Designing a nanobody against a DUF4286 family protein

The target was a DUF4286 family protein from Bacteroidota, or possibly one domain of it. Its binding site ran across beta strands, the loops beside them and part of a helix.

Target sequence: MPVVYNVTIIIDHSVHDEWVDWMKNEHIPEVMATGKFTSWKMLRIIEDHNPDGLTYAIQYQAPDMEAYLTYQNECAPALQQDAQNKFGGLFGAFRTCMEVIEESHSS

Starting nanobody: EVQLQASGGGLVQAGGSLRLSCAASRSIFRALENGWYRQAPGKQRELVASITSDGTIKYPDSVKGRFAISRDNAENTVYLQMNSLKPEDTAVYYCNTITYRGFEFWGQGTQVTVSS

Predicted complex (target, then binder):
Amino acid sequence: MPVVYNVTIIIDHSVHDEWVDWMKNEHIPEVMATGKFTSWKMLRIIEDHNPDGLTYAIQYQAPDMEAYLTYQNECAPALQQDAQNKFGGLFGAFRTCMEVIEESHSS
Amino acid sequence: EVQLQASGGGLVQAGGSLRLSCAASRSIFRALENGWYRQAPGKQRELVASITSDGTIKYPDSVKGRFAISRDNAENTVYLQMNSLKPEDTAVYYCNTITYRGFEFWGQGTQVTVSS
Repeated sequence: MPVVYNVTIIIDHSVHDEWVDWMKNEHIPEVMATGKFTSWKMLRIIEDHNPDGLTYAIQYQAPDMEAYLTYQNECAPALQQDAQNKFGGLFGAFRTCMEVIEESHSS
Repeated sequence: EVQLQASGGGLVQAGGSLRLSCAASRSIFRALENGWYRQAPGKQRELVASITSDGTIKYPDSVKGRFAISRDNAENTVYLQMNSLKPEDTAVYYCNTITYRGFEFWGQGTQVTVSS
């Protein structure tokens, strides 16, 4: 059963453009390079009333819970440290893992 | 603007004291929990103090009796008083805040170096 690892980030206004570029061009590719996820999506919250910054969700789909747990145990600490090194003090995070119950695709 | 800023690190001789500060923006200081963590080279980040909104405080045995966490709501600041410092306390110290909404914010680290 596929799972979605969702990372909700509040990023400070002062580094927003730099962080978006870094996420798309460096960090997300490194997460995907672990081989534990099959797809990703980066979403901006458009009705955002958060005073701490701008809110994004990054969703990574893993093929199963084993791939997700392996990522969390073996890969996530180093990748989260990269974010801390570059943007520490300037973002907050809320992380959830979700089971895909049902989905459809139009073709 | 910086949302969470740790400061107060430095070089100190064994037996000395340091006071670390973690200044928060107003909105994230209203926390469910505030914490101090440390990470030495090649080691996992470990908790050294936490305080919950109801005032419950926790310390691991390695620092109990030597370290004290406190909170100043008027200055939106959380402190870590470190006494009787030992060389093994050498690490980068980080503060975090978990908000009532469940978001976790981490400050940038401040280096503490304890010489023998």

Every structure and outcome here was computed, not measured in a lab. Residues are numbered sequentially along each chain, not by an antibody scheme.

At the start, the binder's CDR3 loop lay along the target strand from F91 to F94 and also reached target T8 and I10. CDR1 sat by target D52, while the framework, including the N-terminus, met target residues such as D12, Q84 and G89. Each design was made from the running best and compared with it.

The N34→H variant, altered in CDR1, was predicted to bind the target better, and it became the running best. Neither asparagine nor histidine made steady contact with the target. Elsewhere, binder Q3 lost its hydrogen bond to the target F91 backbone, and binder Y94 came away from target Q84. These contacts did not explain the gain.

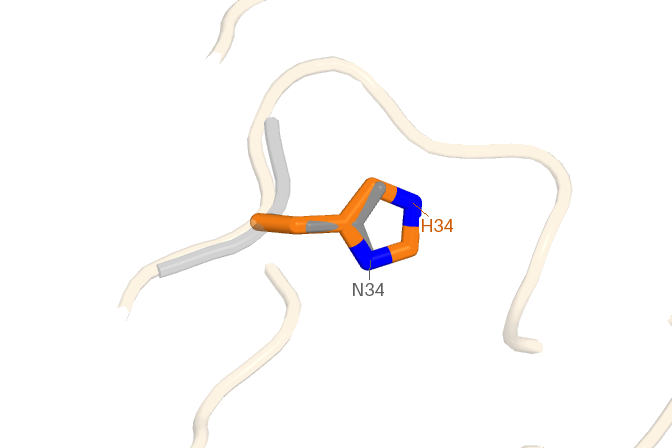
N34→H, with the old side chain in gray and the new in orange; target residues, blue in the close-ups, are too distant to appear here. Each close-up shows one of several predicted models, with close polar atoms joined by dashes; the text follows the consensus of the predictions, so the two can differ.

Against the running best, F103→L in CDR3 was predicted to make a far poorer binder. The phenylalanine had rested on target T8, I10, A93 and F94, but with leucine no reliable binding arrangement emerged. Leucine is also hydrophobic, so the loss suggested that this patch needed the reach or flat shape of the ring as well.

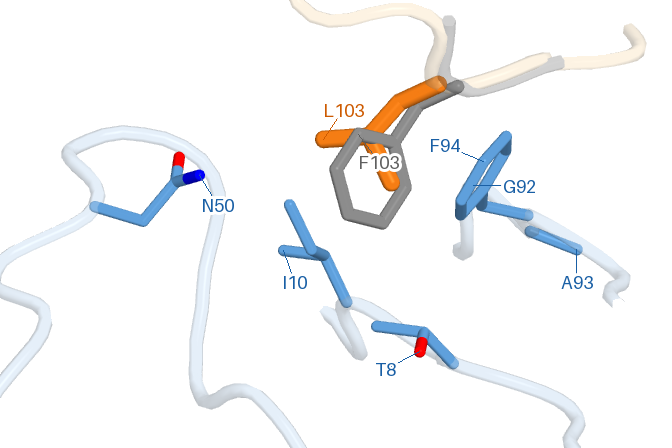
F103→L beside target T8, I10, A93 and F94.

The I28→T variant in CDR1 showed better predicted binding and was carried forward. Isoleucine had only grazed target D52, and the smaller, polar threonine made no lasting contact. The binder's N-terminus rearranged: E1 traded its backbone hydrogen bond from target D12 to D52, V2 engaged target I10 and D12, and Q3 lost bonds to the target backbone at D52 and G89. Any benefit was probably indirect.

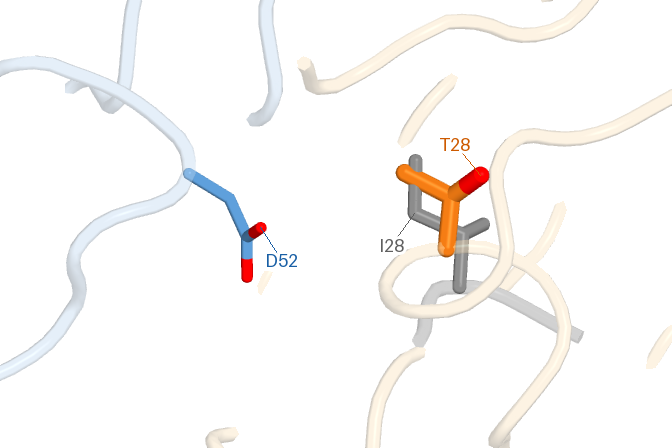
I28→T near target D52.

E104→M in CDR3 was flagged for a possible large loss of affinity. The glutamate had formed a backbone-to-backbone hydrogen bond with target A93, whereas the methionine design could not be placed on the target with confidence. Methionine offers the same backbone groups, so that contact alone did not account for the result.

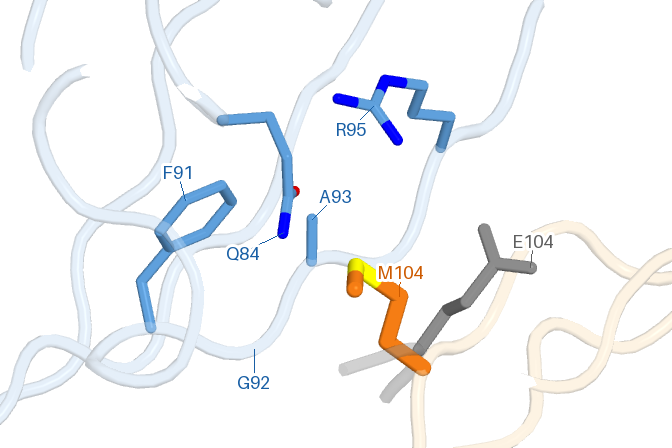
E104→M with target Q84, F91, G92, A93 and R95.

Built into the running best, T28→L was predicted to loosen binding, so threonine stayed. Where threonine had stood clear, leucine brushed target D52, and the binder's N-terminus returned to the contacts it had made with isoleucine here. A hydrophobic side chain against an aspartate may have been a poor match, though the contact was faint.

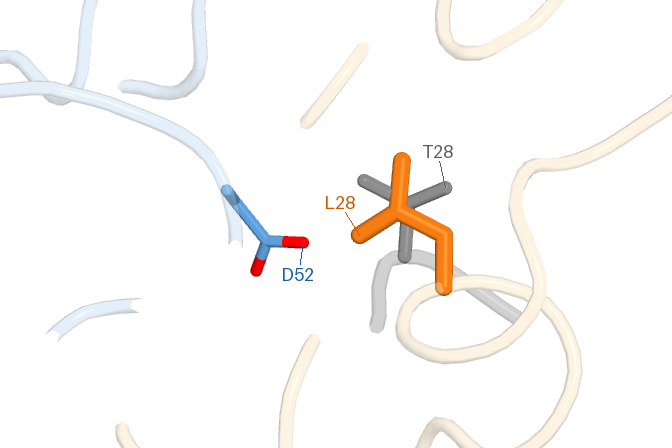
T28→L near target D52.

With T28→L and R30→N together in CDR1, affinity was expected to be higher, and the pair entered the running best. Neither position held a steady target contact before or after. Binder F103 lost contact with target G92, and binder F105 with target I10, which hardly explained an improvement. Since leucine alone had fared worse, the gain seemed to come from R30→N or from the combination.

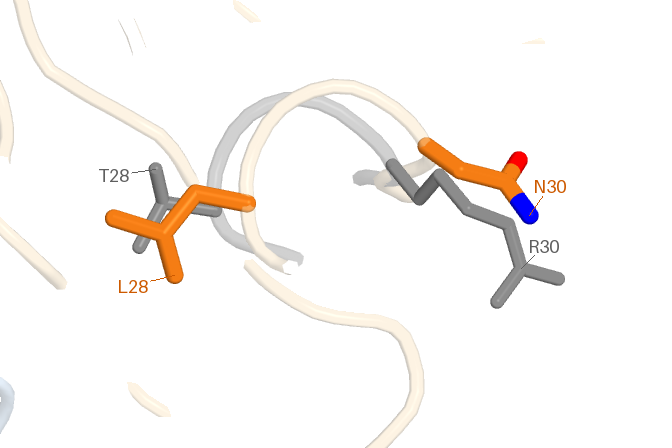
T28→L and R30→N, with no target residue near enough to draw.

The variant combining S27→K in CDR1 with F103→Y was predicted to bind worse. Serine had sat against target D52, and lysine kept that contact while adding a salt bridge. Tyrosine covered the same target residues as phenylalanine: T8, I10, A93 and F94. Its hydroxyl might have been awkward on this largely nonpolar patch, but the two replacements could not be judged separately.

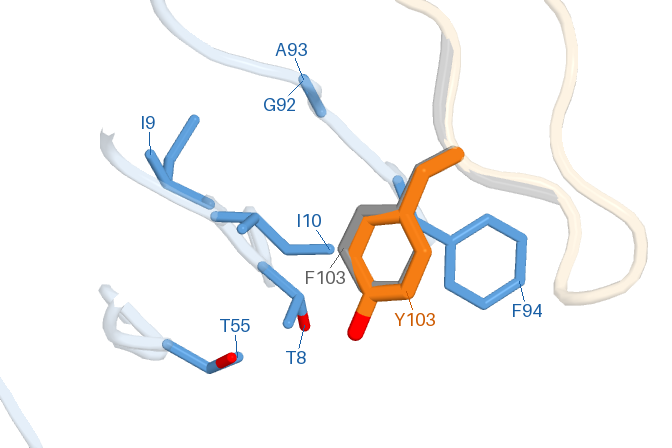
F103→Y with target T8, I10, A93 and F94.

Compared with the running best, S27→R was predicted to give a poorer binder. Arginine retained the serine's contact with target D52, formed a salt bridge to it and also leaned on target P51. Pairing opposite charges looked attractive, but a salt bridge may not repay the cost of shedding water and immobilizing a long side chain.

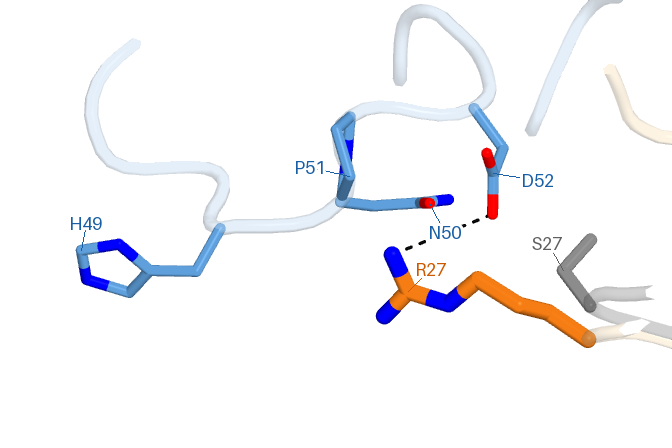
S27→R beside target N50, P51 and D52.

The S27→W variant showed far poorer modelled binding. Tryptophan went beyond serine's contact with target D52, hydrogen bonding to it and pressing on target N50. Meanwhile binder E1 moved from target D52 to D12 and S14, and binder V2 left target I10 and D12 for L90. With lysine and arginine also in weaker designs, the simplest inference was that this polar loop preferred a small neighbor.

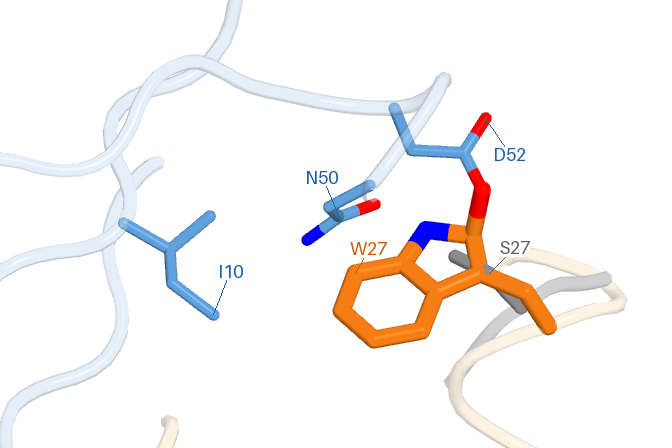
S27→W with target I10, N50 and D52.

R101→K with F105→W, both in CDR3, was flagged for a possible affinity gain, and this design became the running best. Arginine had just skimmed target N50, and lysine had no stable contact. Phenylalanine had lain on target F91 and G92, while tryptophan spread over I10 and L90 too. Binder E1 again switched from target D52 to D12 and S14, and binder V2 moved from target I10 and D12 to G89. Covering more nonpolar surface with the larger ring was a plausible cause, although the lysine may have contributed.

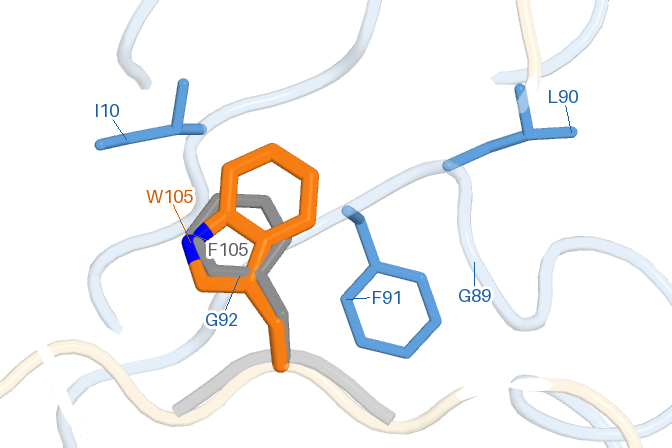
F105→W over target I10, G89, L90, F91 and G92.

Introduced into the running best, F103→N was predicted to weaken binding greatly. Asparagine held on to target I10 but gave up the ring's contacts with target T8, A93 and F94. A short, polar side chain was apparently unable to cover this patch.

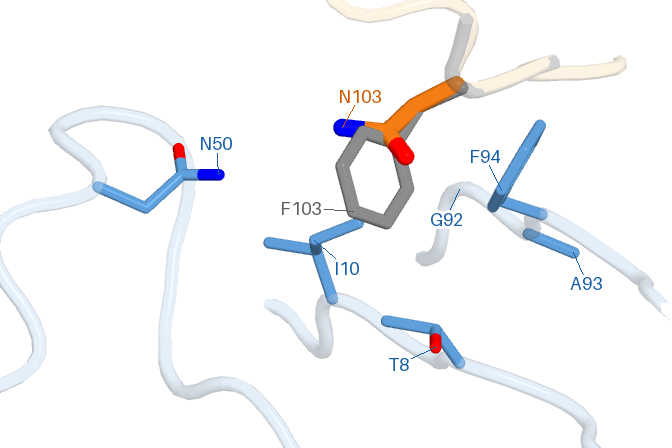
F103→N with target T8, I10, A93 and F94.

Once F103→M and E104→F were in the sequence, predicted affinity was lower. Methionine reached the same target residues as the original ring, the new F104 kept the backbone bond to target A93, and binder W105 added contact with target G89. The flexible methionine may have fitted less snugly, but either replacement could have been responsible. The surviving bond showed that the modelled backbone pairing did not strictly require glutamate.

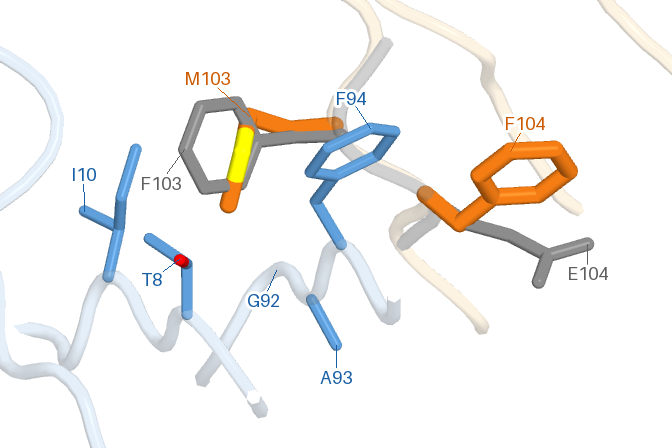
F103→M and E104→F beside target T8, I10, G92, A93 and F94.

The variant with G102→I and F103→I in CDR3 was predicted to bind far worse. Glycine had made glancing contact with target A93 and F94, next to the ring's patch, and the new design had no dependable bound structure. Isoleucine branches close to the backbone and permits fewer shapes than glycine, so a distorted loop, the missing ring or both could have been the cause.

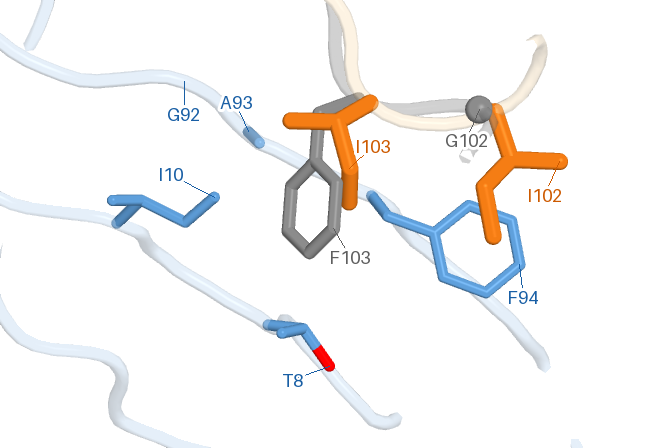
G102→I and F103→I with target T8, I10, G92, A93 and F94.

Against the running best, G102→E with W105→I was expected to leave a much poorer binder. Glutamate touched target A93 and F94 as lightly as glycine had. Isoleucine kept target F91 and G92 and picked up G89, but lost the tryptophan's hold on I10 and L90. The binder shifted on the target, and its E1 and V2 lost their contacts with target D12, S14 and G89. Reduced hydrophobic coverage was a reasonable explanation, though replacing the glycine may also have mattered.

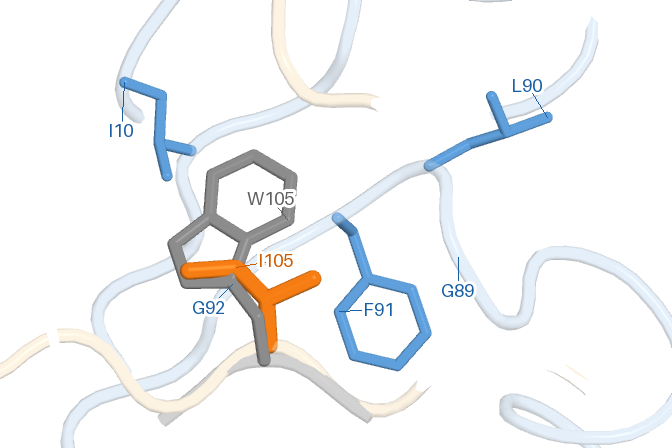
W105→I with target I10, G89, L90, F91 and G92.

The variant carrying F103→D and W105→F showed far poorer predicted binding. The two original rings had spanned target T8, I10 and L90 through F94, and after the change no trustworthy complex was obtained. Phenylalanine at binder position 105 had been tolerated earlier, so suspicion fell mainly on the aspartate, whose charge would be costly to bury on a nonpolar surface.

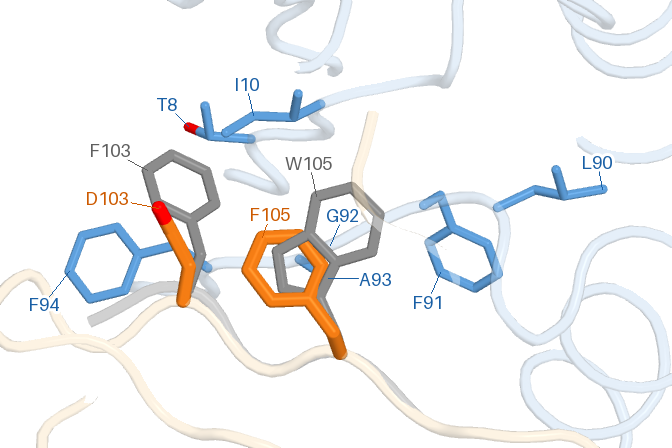
F103→D and W105→F laid onto the running best's pose, with target T8, I10 and L90 through F94.

L32→R in CDR1 with W105→F was flagged for a possible affinity loss. Neither leucine nor arginine contacted the target steadily. Phenylalanine kept target I10, F91 and G92 but no longer reached L90. Binder E1 swung back from target D12 and S14 to D52, and binder V2 from target G89 to I10 and D12. The result fitted a preference for tryptophan, though an indirect effect of the arginine could not be excluded.

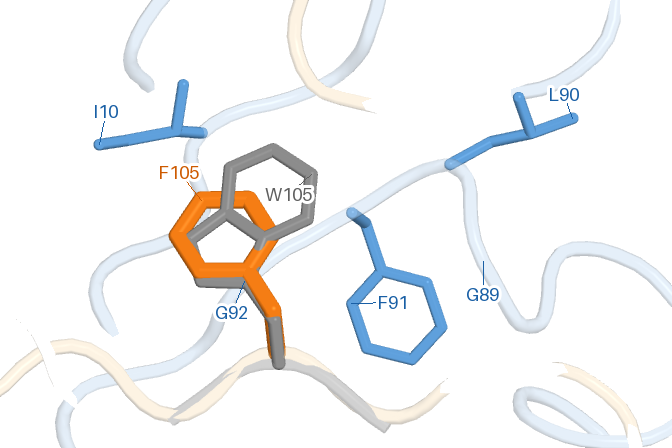
W105→F with target I10, G89, L90, F91 and G92.

The best design overall was the one that added R101→K and F105→W. It also carried N34→H, R30→N and I28→L, the last reached by way of threonine. It was predicted to bind far better than the starting nanobody, with a confidently modelled interface.

Final nanobody: EVQLQASGGGLVQAGGSLRLSCAASRSLFNALEHGWYRQAPGKQRELVASITSDGTIKYPDSVKGRFAISRDNAENTVYLQMNSLKPEDTAVYYCNTITYKGFEWWGQGTQVTVSS

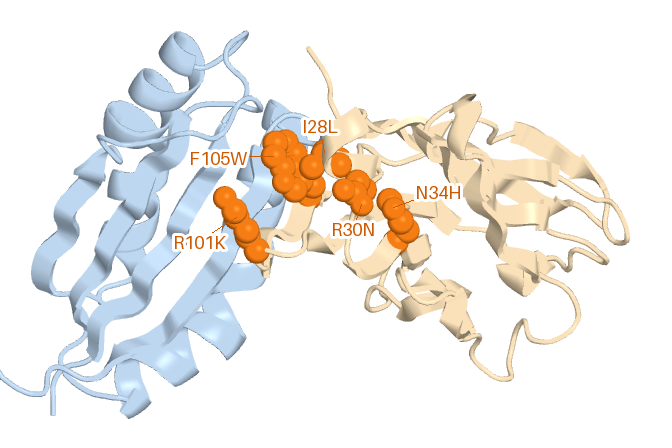
The final complex, with the target in pale blue, the binder in pale orange and side chains that differ from the start as orange spheres.

For this target, the predictions favored aromatic side chains on a CDR3 lying along the strand. Binder position 103 did best as phenylalanine, covering target T8, I10, A93 and F94. Leucine and asparagine each brought a large predicted loss, and no design lacking this phenylalanine improved. Position 105 did best as tryptophan, over target I10, L90, F91 and G92, though it was only ever changed alongside another residue.

Backbone hydrogen bonds flanked the tryptophan, from binder E104 to target A93 and from binder W106 to target G89. The predictions supported keeping E104 rather than a hydrophobic substitute and, more tentatively, keeping G102. The framework completed the interface, with binder E1 to Q3 meeting target D12, S14, D52, G89 and L90, and binder G107 and Q108 meeting target Q84, N85 and G88.

Beside target D52, the predictions favored a small, hydrogen-bonding serine at binder position 27 and disfavored long or bulky side chains, even those that formed a salt bridge. They also favored H34, L28 paired with N30, and K101 alongside the tryptophan, although none of these had a steady target contact to explain its place in the design.